Designing a minibinder against a putative HicB family nuclease

The target was a putative RNase H-like HicB family nuclease from Actinomycetes.

Target sequence: MSTYQAVAEREGAWWAVTVPELPGVFTQGRTWAQAQEMARDAIASMLDVDPEHVDVELVPILPDHGETAIEALQAARDRKRAAVAAEAQAMRDAIDRLKAAGVSVRDAGAILGISYQRVSQLSAGSSG

Starting binder: MSEFIERIIELISEKLPEGSEEEVADELREIYREFPDDDFDDDILESLKIWFRRGRKVVKTPEMMEKFLKQLKRFLERFLR

Modelled complex:
């Protein structure tokens, strides 16, 4: 599942959709829901994949004061991504320390509040 | 695939290199008249004109043309169902 950010701007009766990461992608929808569906389909077509494997984050462009709200949403999203990344790193470090102390995968999961399967995945990291 | 959609795709493909937006609009109106459906409105025509303008700006190679037309076809198939 790949997630792409798409931007929708009102042009007359249409939401015009572009995708910053994929400059050749363009589509339109009459409603927000249709614009979302059309964006997913357009991205999937550009990448030559099944639309079910594409996730789209559709963001509106709003005149004047709406840009502040869009910017605040982007900033909040960035902070969320950073926090998720930081949590993932802290989790891996915690697992590594527990493993070094001889704690079992099952006990590490109980301590950290996650499944032992998740502990195993995170401790294996780059195992192939 | 609908004959209507096929006609639109062929028109846009033909006019993208050297056609004008006004030529495209006129020919689109002729295509619409051949299909007896009162559900067509000026919003569809406006949408297709925006597609034409976008294609003129970004389509530079045969590969880009192919992908552009594929996206337009998928748009029309979902919108005109």
């Amino acid at each position: 599942m790949s997630t792409y950010q798409a931007v929708a701007e009102r042009e007359g009766a249409w939401w015009a959709v572009t995708v910053p990461e994929l400059p050749g992608v363009f589509t339109q929808g009459r409603t927000w829901a249709q614009a979302q569906e059309m964006a997913r389909d357009a991205i999937a077509s550009m990448l030559d994949v099944d639309p079910e494997h594409v996730d789209v984050e559709l963001v509106p462009i709003l005149p004047d004061h709406g840009e502040t709200a869009i910017e605040a949403l982007q900033a909040a999203r960035d902070r969320k991504r950073a926090a998720v990344a930081a949590e993932a790193q802290a989790m891996r470090d915690a697992i590594d320390r527990l493993k070094a102390a001889g704690v079992s995968v099952r006990d590490a999961g109980a301590i950290l509040g996650i499944s032992y399967q998740r502990v195993s995945q995170l401790s294996a990291g780059s195992s192939g | 695939m609908s004959e209507f959609i096929e006609r639109i795709i062929e028109l846009i493909s033909e006019k993208l290199p050297e056609g004008s937006e006004e030529e495209v609009a006129d020919e689109l109106r002729e295509i619409y008249r051949e299909f007896p459906d009162d559900d067509f409105d000026d919003d569809i025509l406006e949408s297709l004109k925006i597609w034409f303008r976008r294609g003129r700006k970004v389509v530079k190679t045969p590969e880009m043309m192919e992908k552009f037309l594929k996206q337009l076809k998928r748009f029309l198939e979902r919108f005109l169902r």

All structures and binding effects here are computed estimates, and confirming them would take experiments.

Carrying W51I/K70I, the first candidate was predicted to bind more weakly than the starting binder. In helix 3, the binder's Trp51 had rested against the target's strand residues Phe26 and Thr27, while its Lys70, in helix 4, only grazed the target. The candidate could not be placed reliably, but losing the broad ring at 51 may have mattered.

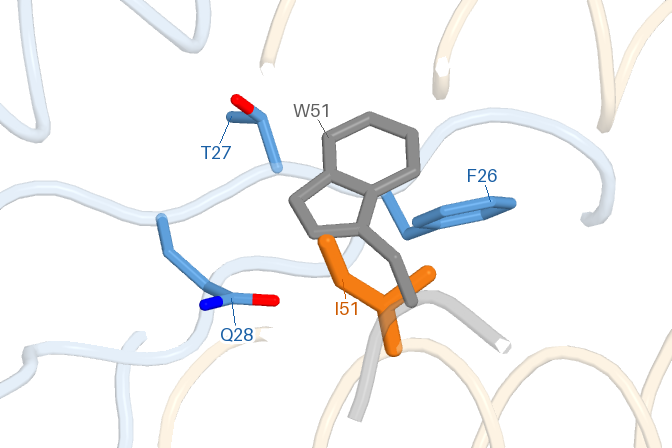
W51I near target Phe26, Thr27 and Gln28, with the old side chain in gray, the new one in orange and target residues in blue. The close-ups each come from a single predicted structure, whose polar contacts are dashed; some don't hold up in repeat predictions, and the text doesn't count them.

With Q71A/R74Y, engagement with the target was likely to be impaired. On binder helix 4, Gln71 had hydrogen-bonded to the backbone of target Phe26, and Arg74 had formed a salt bridge with target Asp41. The new binding position was uncertain, though alanine has no polar side chain and tyrosine no positive charge.

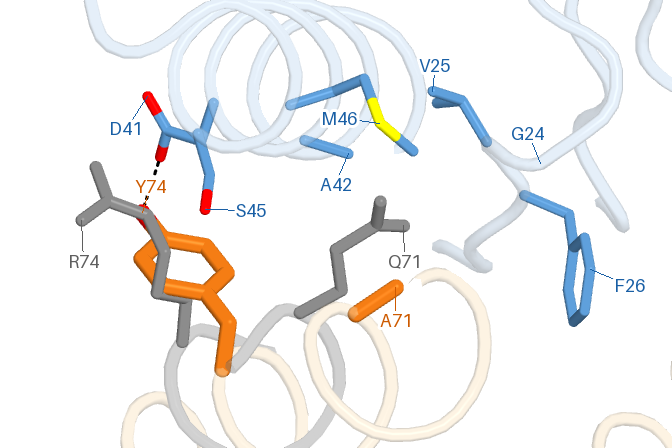
Q71A/R74Y near target Phe26, Asp41 and Ser45.

Q71D/F75Y gave a weaker predicted hit than the parent sequence. The binder's Phe75 had nestled among target Trp14, Gln28 and Met38. No dependable arrangement emerged, so either a hydroxyl in that largely greasy patch or a shorter, charged residue at 71 could have been responsible.

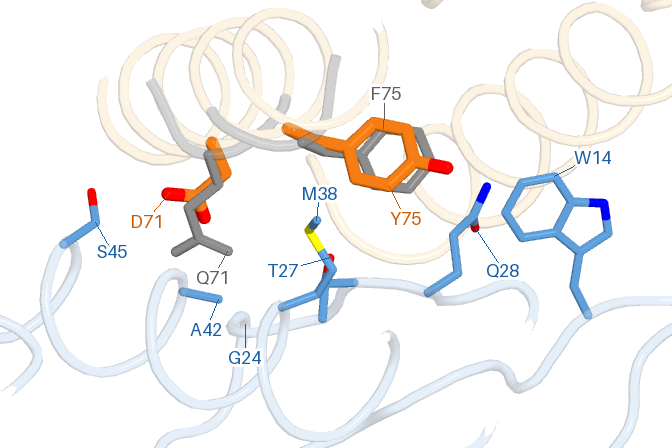
Q71D/F75Y near target Trp14, Gln28 and Met38.

Carrying S47K/R74H, the binder formed a far weaker modelled interaction. Its small Ser47, in helix 3, had sat against target Trp14 and hydrogen-bonded to target Gln28. The candidate had no clear placement. Lysine may have crowded that spot, and histidine, short and mostly neutral, was probably a poor substitute in the salt bridge at 74.

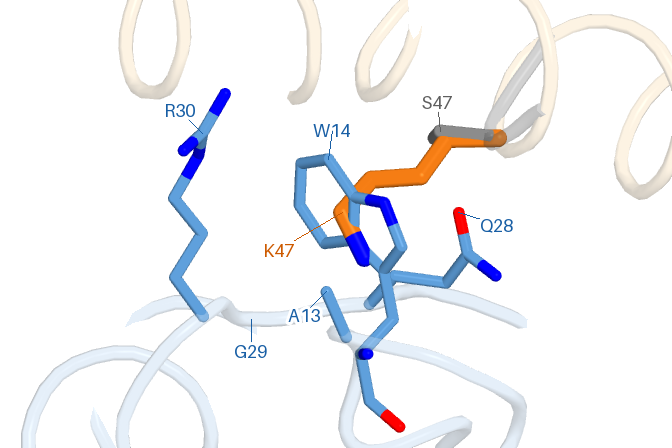
S47K, laid onto the earlier design's pose, near target Trp14 and Gln28.

Taking on Q71R/F75L was expected to impair binding. Again the modelled complex was too uncertain to read. Leucine removed the binder's ring from beside target Trp14 and Met38, while arginine added length and charge at 71, and their effects could not be separated.

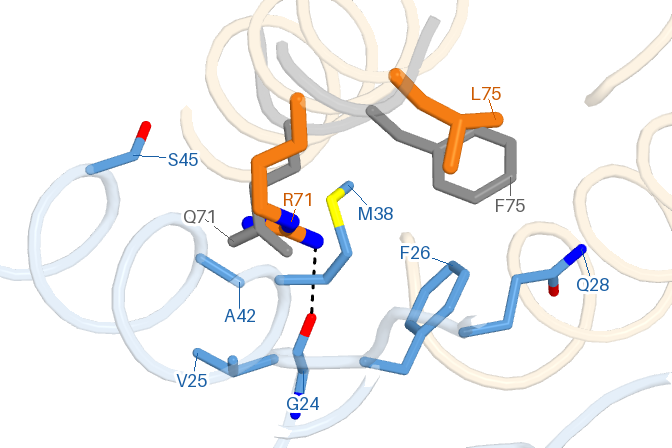
Q71R/F75L near target Phe26, Gln28 and Met38.

D41Y/K67L came out as a comparable predicted hit. The binder's loop residue Asp41 had paired with target Arg30, whereas tyrosine found no lasting partner. On binder helix 4, Leu67 kept the lysine's contact with target Met46 and added Gly24. Elsewhere, binder Ile50 gained contact with target Trp14 as binder Asp43 lost its backbone hydrogen bond there. Gains and losses may have cancelled, and the parent sequence stayed.

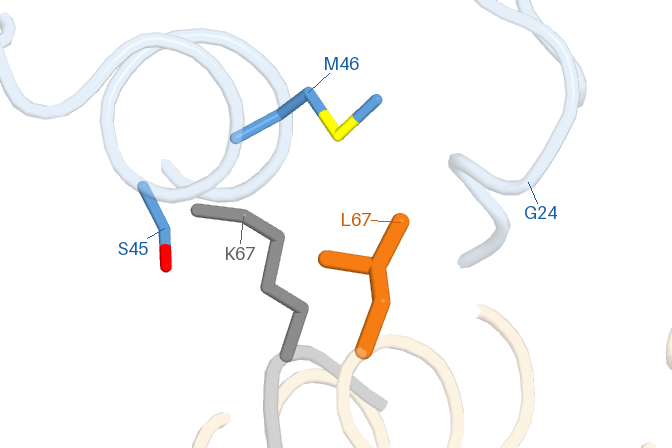
K67L near target Gly24, Ser45 and Met46.

Carrying R78Y alone, the binder was predicted to interact more strongly. Its Arg78, in helix 4, had leaned on target Met38, and tyrosine lay against both Met38 and Gln34. A flat ring probably covered this face of the target's helix better than a flexible, charged chain. This candidate became the parent sequence.

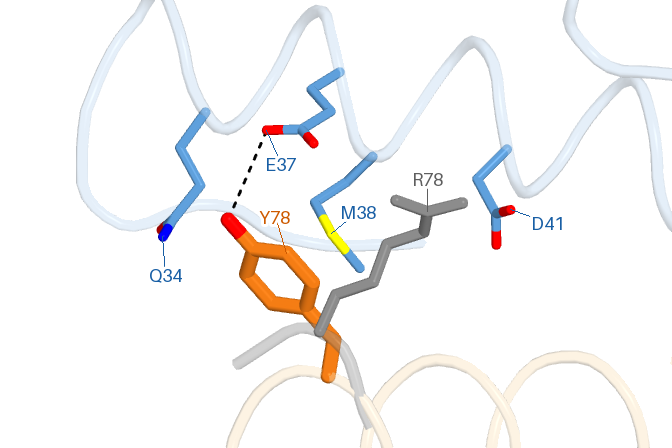
R78Y near target Gln34 and Met38.

With E46I/Q71M, engagement was likely to be severely impaired. The binder's Glu46, in helix 3, had only brushed the target from Glu11 to Trp14. Methionine at 71 kept roughly the size of glutamine without its hydrogen-bonding amide. With no trustworthy structure, the size of the drop went unexplained.

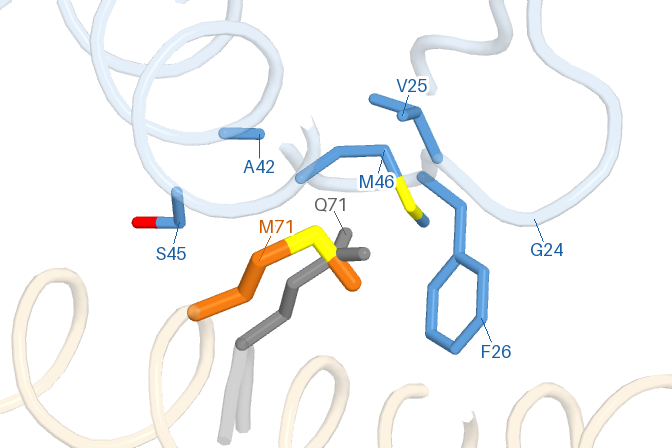
Q71M near target Phe26, Ala42 and Ser45.

W51H/K67R produced a far stronger predicted hit. The binder's His51 stayed against target Phe26 and traded contact with Thr27 for packing and a hydrogen bond with Gln28. Binder Arg67 kept target Met46, added Gly24 and hydrogen-bonded to the backbone of Pro23. Binder Met64 and Phe68 also settled onto the target's Pro23 to Phe26 stretch, although the hydrogen bonds from binder Ser47 and Gln71 were lost. The smaller polar ring and the arginine may together have allowed a closer fit. Both changes were carried forward.

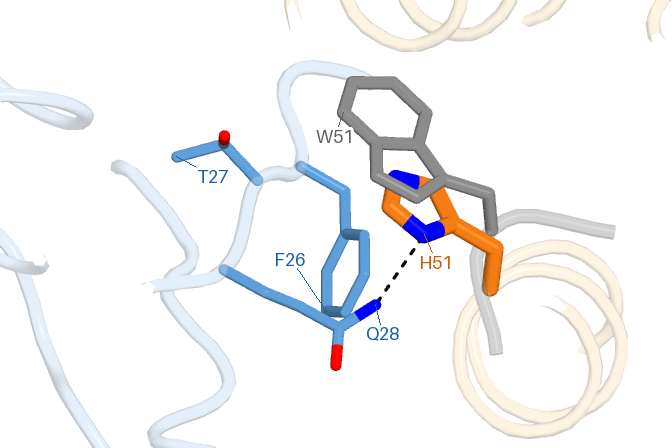
W51H near target Phe26, Thr27 and Gln28.

Carrying V58I/F79E, the binder formed a stronger computed interaction than the parent sequence. In its helix 3, the larger Ile58 reached target Phe26 as well as Gly24. In helix 4, Phe79 had touched target Trp14, Arg30, Gln34 and Met38. Glutamate gave up Met38 but stayed against Trp14, formed a salt bridge with Arg30 and hydrogen-bonded to Gln34, as binder Tyr78 now did too. Fuller packing and better polar pairing could each have helped, and both changes were kept.

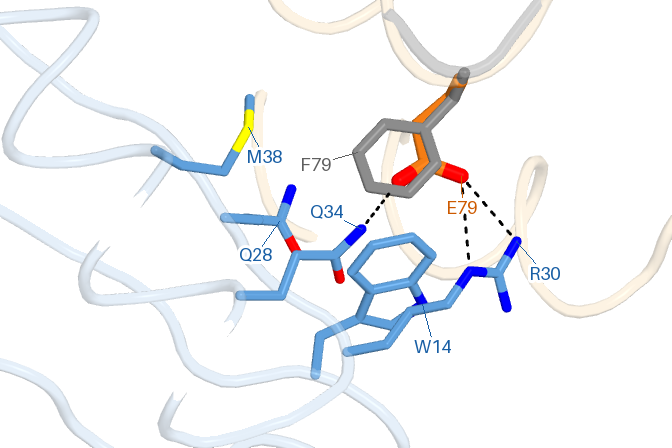
F79E near target Trp14, Arg30 and Gln34.

Taking on F68H/R74K was expected to impair engagement sharply. The binder's Phe68 had lain against target Phe26 and made a backbone hydrogen bond with Gly24, while histidine held no consistent contact. Binder Lys74, though still positive, lost the salt bridge to target Asp41 and only skimmed Ser45. Charge alone may not replace arginine's reach and shape, but the lost aromatic packing could also explain the result.

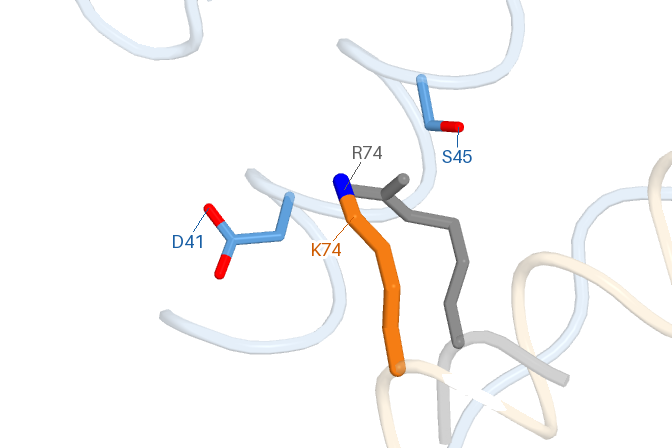
R74K near target Asp41 and Ser45.

E46G gave a comparable predicted hit and was not adopted. By now the binder's Glu46 hydrogen-bonded to the backbone of target Ala13 and touched Trp14. Glycine kept neither contact, suggesting that they contributed little.

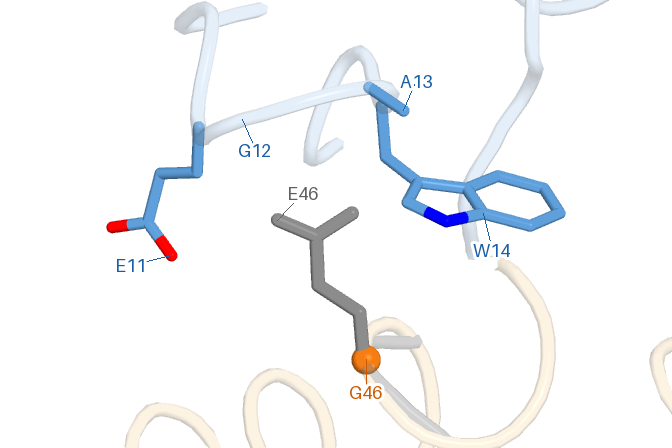
E46G near target Ala13 and Trp14.

Carrying I44L/R67N, the binder matched the parent sequence in predicted strength, so neither change was kept. In binder helix 3, Leu44 had only a glancing contact with target Trp14, where isoleucine had packed. Binder Asn67 lost target Val25 but retained Gly24, Met46 and the hydrogen bond to the Pro23 backbone. A positive charge therefore seemed unnecessary at 67.

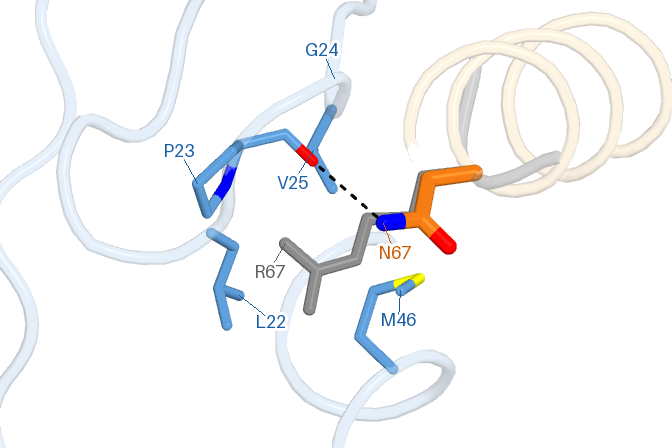
R67N near target Pro23, Gly24 and Met46.

With K70M, engagement was likely to be preserved. The binder's Lys70 had come to hydrogen-bond with the backbone of target Ser45, and methionine simply rested against that residue. The position appeared to accept either kind of contact, and the parent sequence was retained.

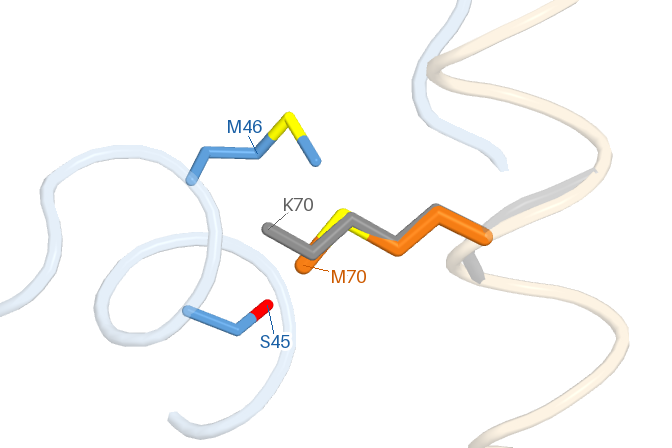
K70M near target Ser45 and Met46.

E46K/R74V was a far weaker predicted hit, with no credible placement on the target. Valine at binder position 74 could not form a salt bridge with target Asp41. Since glycine had been tolerated at binder position 46, losing the arginine was the likelier cause, although the added lysine could have done harm of its own.

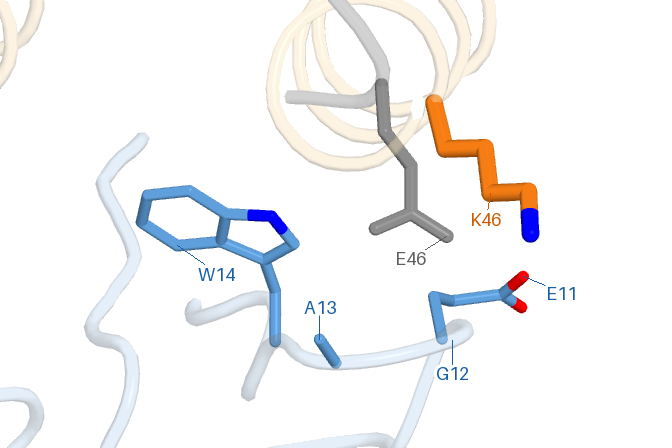
E46K near target Glu11, Ala13 and Trp14.

Carrying R54F/Y78N, the binder formed a modelled interaction about equal to that of the parent sequence. In its helix 3, Arg54 had made salt bridges with target Glu9 and Glu11 and touched Phe26. Phenylalanine instead lay across Glu11, Ala16 and Phe26. Binder Asn78 kept target Met38 but lost Gln34. New packing at 54 may have offset the losses, and neither change was carried forward.

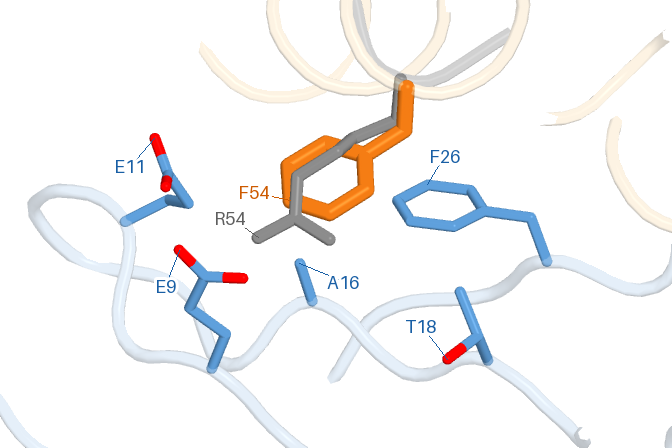
R54F near target Glu9, Glu11, Ala16 and Phe26.

The best design overall carried W51H/V58I/K67R/R78Y/F79E. It had a confidently modelled interface and was predicted to bind far better than the starting binder.

Final binder: MSEFIERIIELISEKLPEGSEEEVADELREIYREFPDDDFDDDILESLKIHFRRGRKIVKTPEMMERFLKQLKRFLEYELR

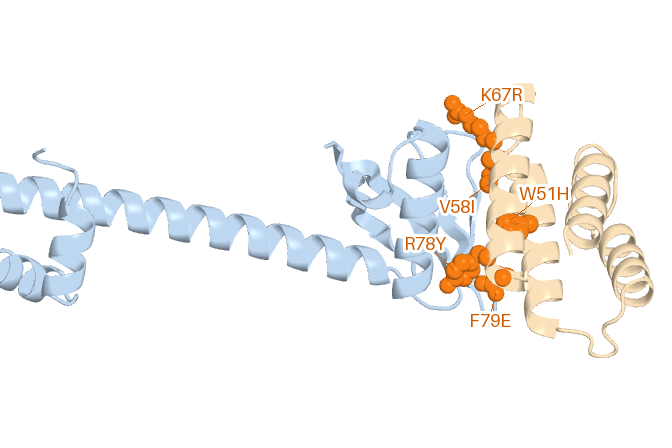
The final complex, with the target in pale blue, the binder in pale orange and side chains that differ from the start as orange spheres.

Against this target, the predictions favored a binder that covered the strand residues Trp14, Phe26 and Gln28 and the neighboring helix from Gln34 to Met46. On binder helix 3, that meant a small residue at 47, hydrophobic side chains at 50 and 58, and a hydrogen-bonding ring at 51. On helix 4, they favored phenylalanines at 68 and 75, a polar group at 67 that could reach the target's Pro23 backbone, arginine at 74 for target Asp41, and glutamate at 79 for target Arg30. Tyrosine at 78, over target Gln34 and Met38, was the only gain traced to a single change.

Binder positions 46 and 70 tolerated glycine and methionine respectively, and 54 seemed able to trade salt bridges for packing. The predictions argued against replacing the binder's Gln71, Arg74 or Phe75, since every candidate that did so fared worse, and more tentatively against lysine at 47 or histidine at 68. All those changes came in pairs, so the blame on any one position remained an inference.